# Minibinder mutations against UPF0225 protein GCM10011492_24180

The target was UPF0225 protein GCM10011492_24180 from Micrococcales.

Target sequence: MSRIQATATEVSRPPEKAMPTRSPTGMEFKTFDTAQQPKGSGTVVVGRSTVWTMSTDDLCPCGSGKAYDDCCGPLLATEELASTAEQLMRSRYTAYFYGNREHLWRTWHPRTRPAEVTVDPSTTWTALRILDVRDGGPDDDTGVVEFVASYDGGELRERSRFAKRGGRWFYLDEES

Starting binder: QIKFKDNIKYVEINGKKFEIRKEDLEVQDEEEDYLMVVVRVEIEPGKYVYVYGYVEENGEIYIDAVYRKKIQ

The two are predicted to dock like this:
């Protein structure tokens, strides 16, 4: 059972955090309205010979070490697909982090997807660590990712199965 | 947003409704109990999105995602 999904039974429709809008221009991203601060700055660093506008330099919540716009952002914005099971896993964690139910829905295998995807807005995710990856490469059709997702008050460890169908990676279920 | 009505299948994108017709679907893959499908929808002149879904054995169409670029 995916612990990330464990809160799926609850949700009345509180206002969801708005997702950062990913854009090559960065200016659309800065207009992203969320209860949290916008993901980045439209202000360039002082001391440069050229001023440019930047949307954000926030690191991706998934812990990859990359900026959100260079990591999970394009996936959540429906601009790109995950190339590997691990990339999909990271993007689904980031979706839980921001409360992006649409990304969770469209990346959940239809056979195993719950009737309704919900995200508990009171859960504060703080870290993701990938422990193991079995298959799930660009040329594979199946994969397993084992991870620990940390939150205020605890951790969730899970081995998640993934399948690629029609060129799209999907979360299937927890490996038992 | 994705919505269904009666026996007419359509998707709502940017507040506009676009009809999804079975003959326009492109099969991308097959699972045990359903076909995975896609159709390109022109939402504004010259602007397209790709609507993904699946068709069950009984012929019912379910829409599950909208992407700005065709995948693969």
């Amino acid at each position: 059972m995916s612990r990330i999904q464990a809160t799926a039974t609850e949700v009345s429709r509180p206002p969801e955090k708005a997702m950062p809008t990913r854009s090559p221009t960065g200016m659309e991203f800065k207009t992203f309205d969320t209860a949290q601060q916008p993901k980045g700055s439209g202000t360039v660093v002082v001391g440069r010979s050229t001023v440019w506008t930047m949307s954000t330099d926030d690191l991706c919540p998934c812990g990859s070490g990359k900026a959100y716009d260079d990591c999970c952002g394009p996936l959540l914005a429906t601009e790109e697909l995950a190339s590997t099971a691990e990339q999909l896993m990271r993007s689904r964690y980031t979706a839980y982090f921001y409360g992006n139910r649409e990304h969770l829905w469209r990346t959940w295998h239809p056979r195993t997807r719950p009737a309704e995807v919900t995200v508990d807005p009171s859960t504060t995710w703080t870290a993701l660590r990938i422990l193991d990856v079995r298959d799930g490469g660009p040329d594979d059709d199946t994969g397993v990712v084992e991870f620990v997702a940390s939150y205020d008050g605890g951790e969730l460890r899970e081995r998640s199965r993934f399948a690629k169908r029609g060129g799209r990676w999907f979360y299937l279920d927890e490996e038992s | 947003q994705i919505k269904f009505k009666d026996n007419i299948k359509y998707v709502e994108i940017n507040g506009k409704k676009f009809e999804i017709r079975k003959e326009d679907l492109e099969v991308q893959d097959e699972e045990e109990d359903y076909l995975m499908v896609v159709v390109r929808v022109e939402i504004e002149p010259g602007k397209y999105v790709y609507v993904y879904g699946y068709v069950e054995e009984n012929g019912e169409i379910y829409i599950d995602a909208v992407y700005r670029k065709k995948i693969q």

All structures and binding outcomes here were predicted by computation, and none was measured in an assay.

## A65->Y

A65->Y appeared highly detrimental to predicted binding. The binder's A65, on strand 6, had rested against target R106, but the tyrosine variant could not be placed reliably. A rigid ring may have been too bulky here. The starting design remained the baseline.

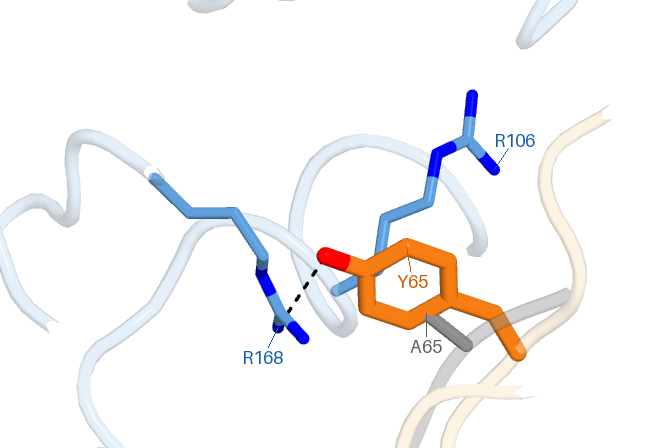
A65->Y is shown near target R106 and R168, with the old side chain gray, the new one orange and target residues blue. The close-ups each come from a single predicted structure, whose polar contacts are dashed; some don't hold up in repeat predictions, and the text doesn't count them.

## Y34->A and Y67->N

As far as predicted binding went, Y34->A with Y67->N was severely detrimental. On binder strand 4, Y34 had hydrogen-bonded to target H109 and lain against P110, while the binder's Y67, on strand 6, had covered target T78, L81 and R106. No dependable binding mode emerged. Losing aromatic surface was a plausible cause, though neither mutation could be singled out.

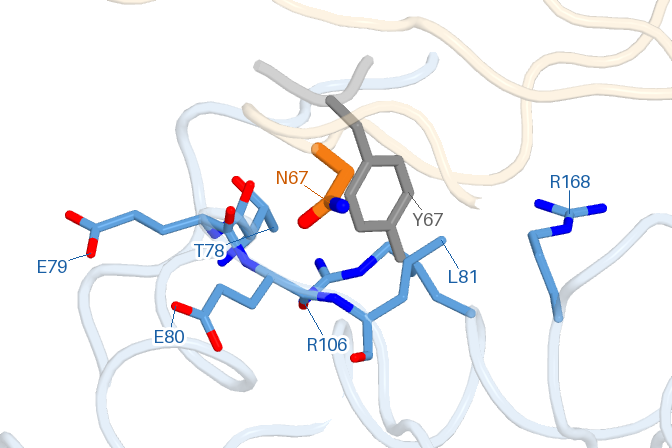
Y67->N is shown with target T78, E79, E80, L81, R106 and R168.

## Y67->D

With Y67->D, binding was expected to decrease relative to the baseline. The variant's placement was uncertain. Aspartate probably could not replace the ring against target T78 and L81, and its charge may have been unwelcome near target E79 and E80.

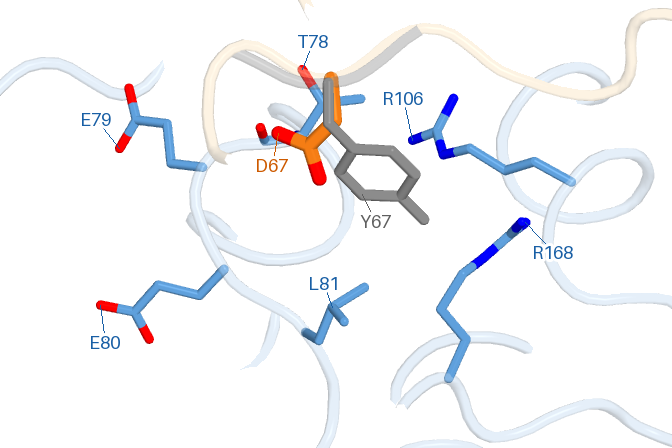
Y67->D is overlaid on the earlier pose beside target T78, E79, E80 and L81.

## A65->M

In the predictions, A65->M appeared to boost binding greatly. Where alanine had met only target R106, methionine reached T78, L81 and R168. Its flexible, nonpolar chain probably fitted this surface as tyrosine could not.

The binder also shifted. Its E12 met target K30, and its I13 and N14 met target M27, while its Y52 and Y67 left target R168 and R106, respectively. This variant became the baseline.

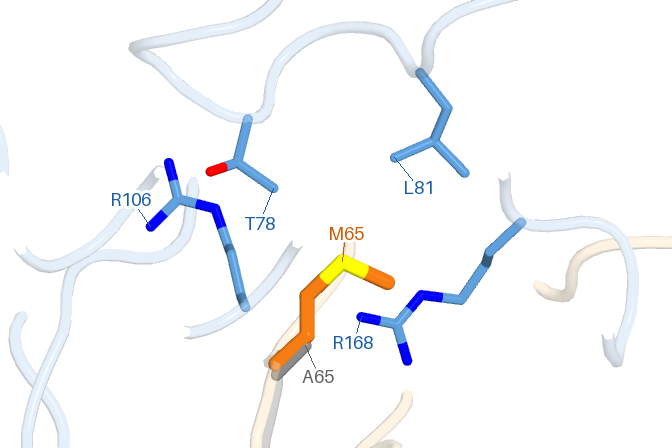
A65->M is shown among target T78, L81, R106 and R168, with the old binder overlaid on the new pose.

## M65->Q

M65->Q appeared strongly detrimental to modelled binding, and the variant had no trustworthy pose. Glutamine is about as long as methionine, so reach alone seemed insufficient. Its polar amide was probably a poor match for target L81 and the hydrocarbon portions of T78 and R168.

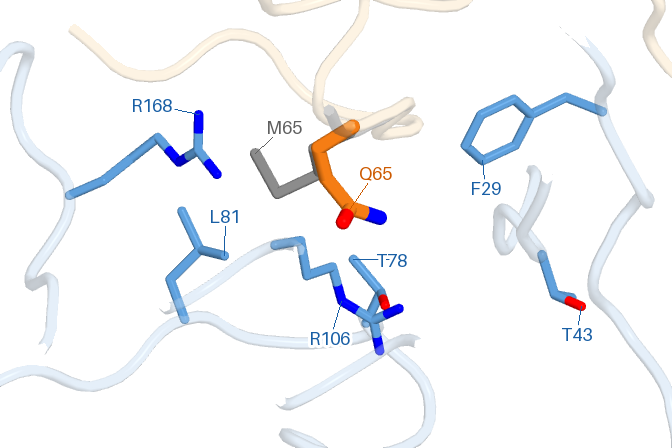
M65->Q is overlaid on the earlier pose near target T78, L81, R106 and R168.

## N14->D and M36->Y

For predicted binding, N14->D with M36->Y was beneficial. On binder strand 4, M36 had touched target P110. Tyrosine kept that contact, added R165 and F170, and hydrogen-bonded to H109, a role suited to a ring with a polar tip. The binder's loop residue N14 had contacted target M27 and hydrogen-bonded to the E28 backbone, whereas aspartate made no lasting contact.

As the pose moved, binder Y10, E12 and I13 left target F32, K30 and M27, and binder D64 gained target R113. Tyrosine was the likelier source of the gain, but it was never tested alone. Both mutations entered the baseline.

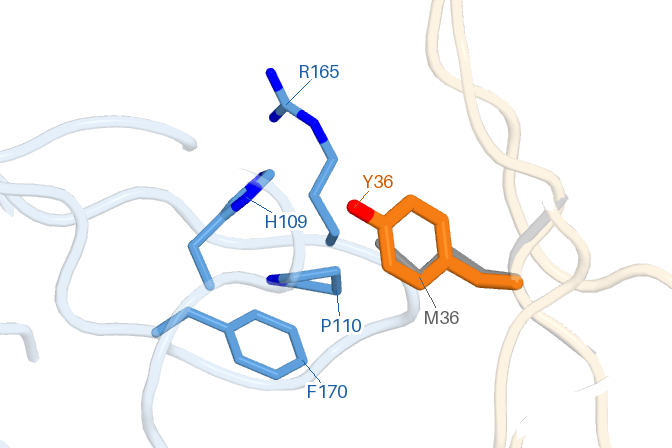
M36->Y is shown with target H109, P110, R165 and F170, with the old binder overlaid on the new pose.

## R68->L

With R68->L, binding was expected to fall below the baseline. The binder's loop residue R68 had formed a salt bridge with target E80 and a hydrogen bond to the E79 backbone. Leucine kept neither, bonding only through its backbone to target T78.

The pose changed, bringing some new contacts but separating binder M65 from target R168 and binder I71 from target L81 and G167. This acidic target loop seemed to prefer a positive partner.

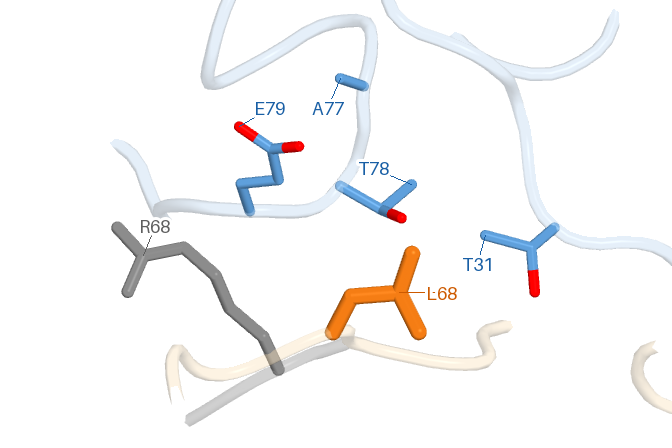
R68->L is shown near target T78 and E79, with the old binder overlaid on the new pose.

## E31->A and Y62->K

According to the modelling, E31->A with Y62->K appeared to compromise binding severely. On binder strand 3, E31 had formed salt bridges with target R111 and R165 and a hydrogen bond with H109. Alanine merely grazed R165. In the altered pose, binder Y36 lost target P110 and binder D64 lost target R113.

Binder position 62, on strand 6, made no persistent contact with either side chain. Removing the acid from a basic patch was therefore the likelier cause, though it was not isolated.

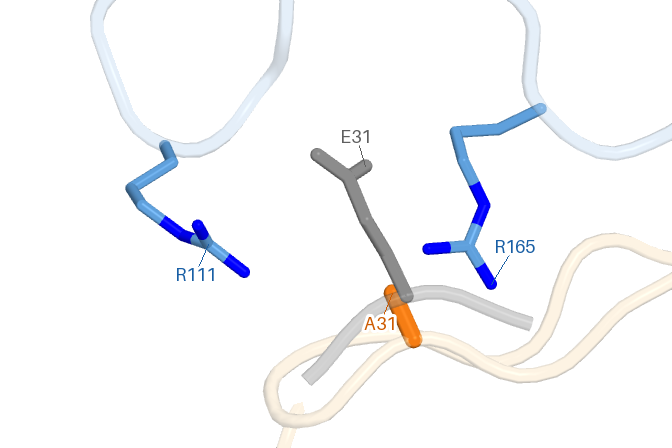
E31->A is shown with target R111 and R165, with the old binder overlaid on the new pose.

## M65->G

M65->G appeared detrimental to predicted binding. In the baseline, the binder's M65 had nestled among target T78, L81, R106 and R168, while glycine only brushed F29. The binder resettled, with its Q28, Y52 and I63 meeting target G166, R168 and F29, but this apparently did not replace methionine's nonpolar packing.

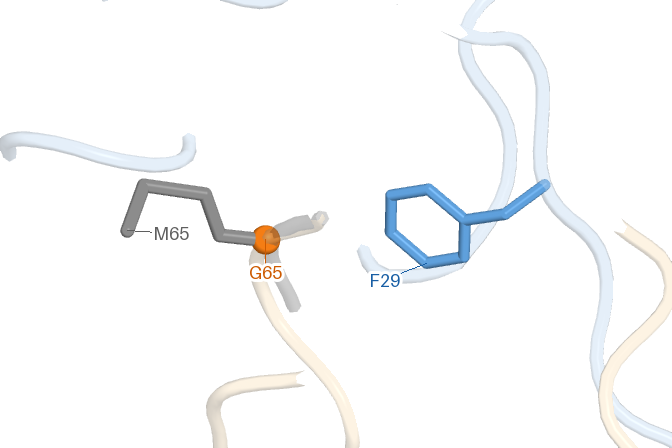
M65->G is shown near target F29, with the old binder overlaid on the new pose.

## Y10->H and V66->M

As far as computed binding went, Y10->H with V66->M was about neutral. On binder strand 1, Y10 had lacked a stable contact, whereas histidine lay against target F32 and bonded to it backbone to backbone. On strand 6, V66 had skimmed target T78, whereas methionine reached M27, E28 and F29.

The shifted pose also brought binder Y34 to target H109 and binder I63 to target F29. The contacts did not explain why nothing was gained, and neither mutation was kept.

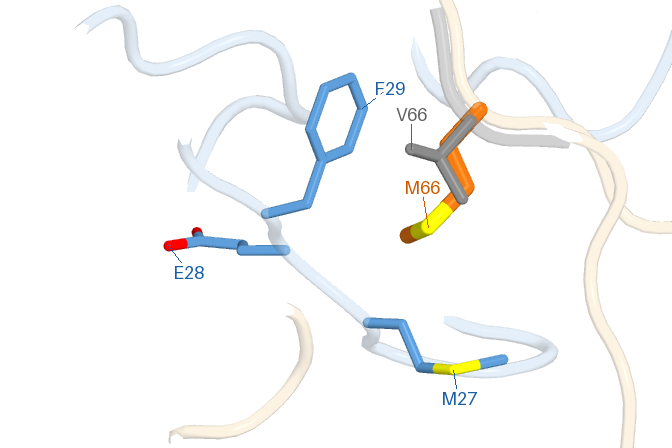
V66->M is shown with target M27, E28 and F29, with the old binder overlaid on the new pose.

## Y62->H

With Y62->H, binding was expected to stay roughly level with the baseline. The pose moved, but neither ring at this binder position engaged the target consistently, which probably explained the tolerance. The baseline kept tyrosine.

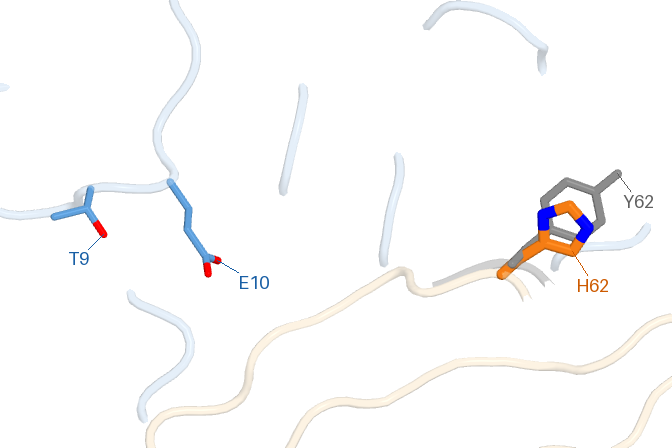
Y62->H is shown with target T9 and E10.

## E12->S and I63->V

In the predictions, E12->S with I63->V appeared to weaken binding sharply. The binder's E12, on strand 1, had only grazed target V11, and serine held no contact. Its I63, on strand 6, had brushed target W105, while valine met A8.

The binder moved, and its Y36 lost target P110 while its D64 lost W105 and R113. Binder Y34 gained target H109, and binder Y54 hydrogen-bonded to target R113. The mutated residues' own contacts did not explain so large a loss, and the rearrangement may have mattered more.

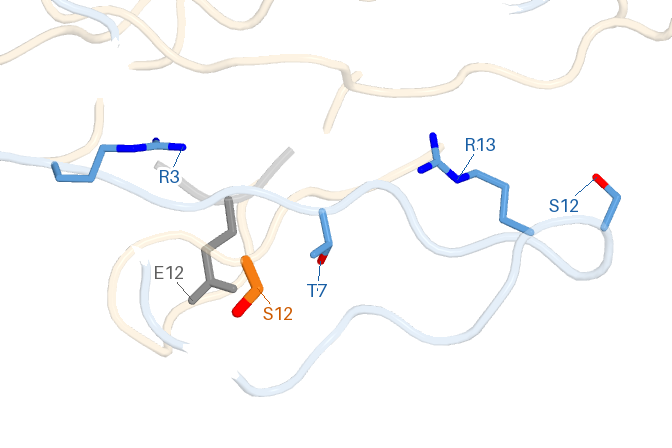
E12->S is shown with target R3, T7, S12 and R13.

## R68->N

R68->N appeared very detrimental to computed binding, and the variant could not be positioned with confidence. Asparagine can donate hydrogen bonds, but it lacks the length and charge with which the binder's arginine had engaged target E79 and E80. As with leucine, the missing salt bridge was a likely factor.

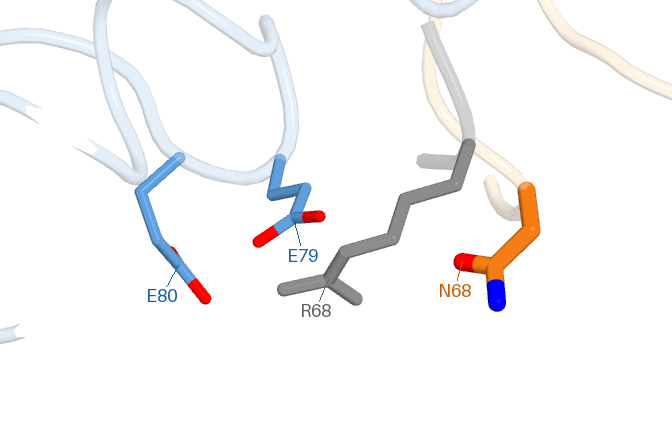
R68->N is overlaid on the earlier pose beside target E79 and E80.

## D64->Q and Y67->F

For modelled binding, D64->Q with Y67->F was detrimental. On binder strand 6, D64 had formed salt bridges with target R113 and R168 and touched W105. Glutamine instead hydrogen-bonded to R168 and the R106 backbone and lay against R106 and F170. Phenylalanine preserved the binder's contacts with target T78, E80 and L81 and added E79.

In the new pose, binder D33 paired with target R111, but binder Y36 lost target P110 and binder M65 lost target T78 and R168. Neutralizing D64 seemed the more probable cause, although the missing tyrosine hydroxyl could not be excluded.

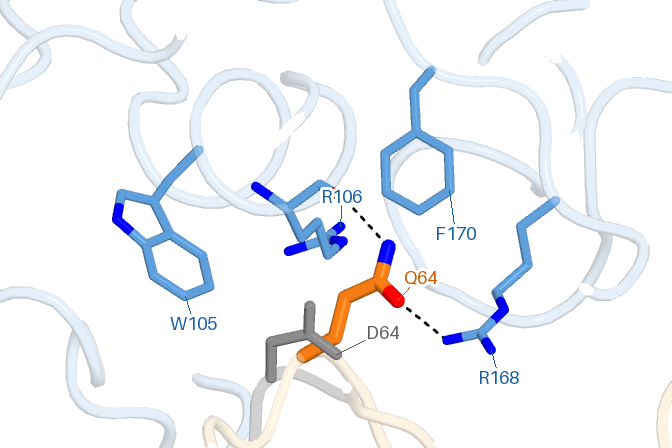
D64->Q is shown with target W105, R106, R168 and F170, with the old binder overlaid on the new pose.

## Y34->E

With Y34->E, binding was expected to drop far below the baseline. The binder's tyrosine had lain against target P110 and R111, whereas glutamate only skimmed these and H109. As the pose shifted, binder D64 lost packing against target R113 and binder M65 left target T78. Despite the nearby arginine, a broad ring seemed more useful here than a negative charge.

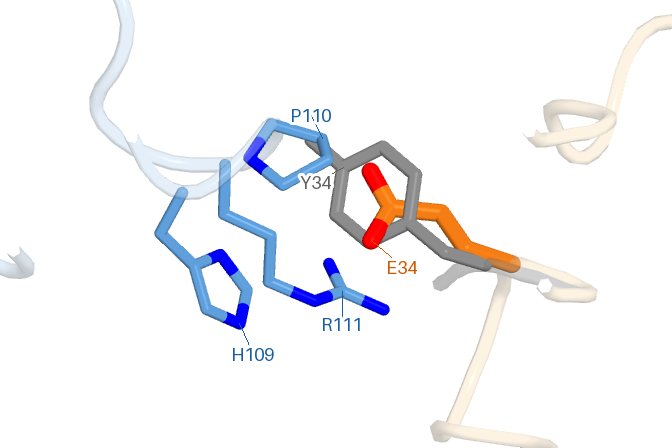
Y34->E is shown with target H109, P110 and R111, with the old binder overlaid on the new pose.

## I13->L and D64->G

According to the modelling, I13->L with D64->G appeared to compromise binding heavily. Binder position 13, on strand 1, made no lasting contact before or after. Glycine at binder position 64 gave up the salt bridges to target R113 and R168 and only grazed R106.

Binder Y52 and G53 moved onto target R168 and binder Y54 bonded to target R113, while binder Y36 and M65 lost target P110 and R168. The lost acid was again the likelier cause, though it was never removed alone.

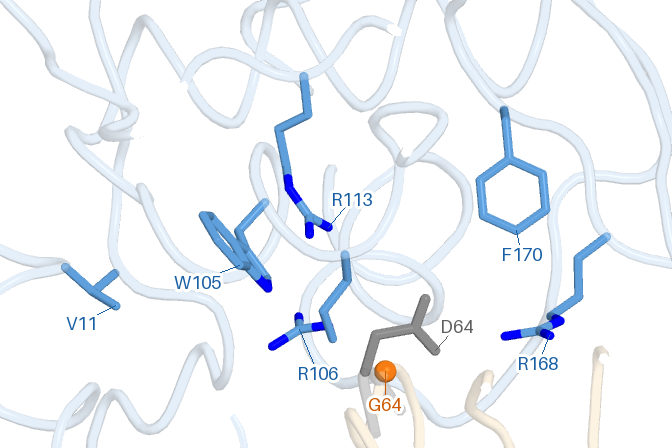
D64->G is shown with target W105, R106, R113, R168 and F170.

## The resulting design

The best design carried N14->D, M36->Y and A65->M. It had a confidently modelled interface and was predicted to bind far better than the starting binder.

Final binder: QIKFKDNIKYVEIDGKKFEIRKEDLEVQDEEEDYLYVVVRVEIEPGKYVYVYGYVEENGEIYIDMVYRKKIQ

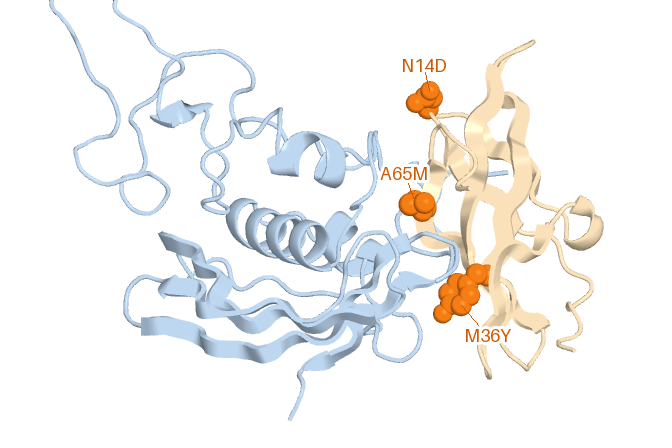
The final complex is shown with the target pale blue, the binder pale orange and the side chains changed by N14->D, M36->Y and A65->M as orange spheres.

## What the predictions favored

The predictions favored complementary charges around nonpolar packing. Acids at binder positions 31 and 64 faced target R111 and R165, and R113 and R168, respectively, although the evidence for each came from paired mutations. Binder R68 suited the target's acidic E79 and E80.

Binder position 65 did best with flexible, nonpolar methionine against target T78, L81, R106 and R168. Tyrosines were favored at binder positions 34 and 36, around target P110, and at 67, over T78 and L81. Binder D29, Y54 and I71 also contacted the target but were never varied.

The predictions argued against neutralizing the charged positions, replacing Y34 or Y67 with small or acidic residues, and putting tyrosine, glutamine or glycine at 65. Extra contacts with target residues 27 to 32 brought no clear benefit of their own.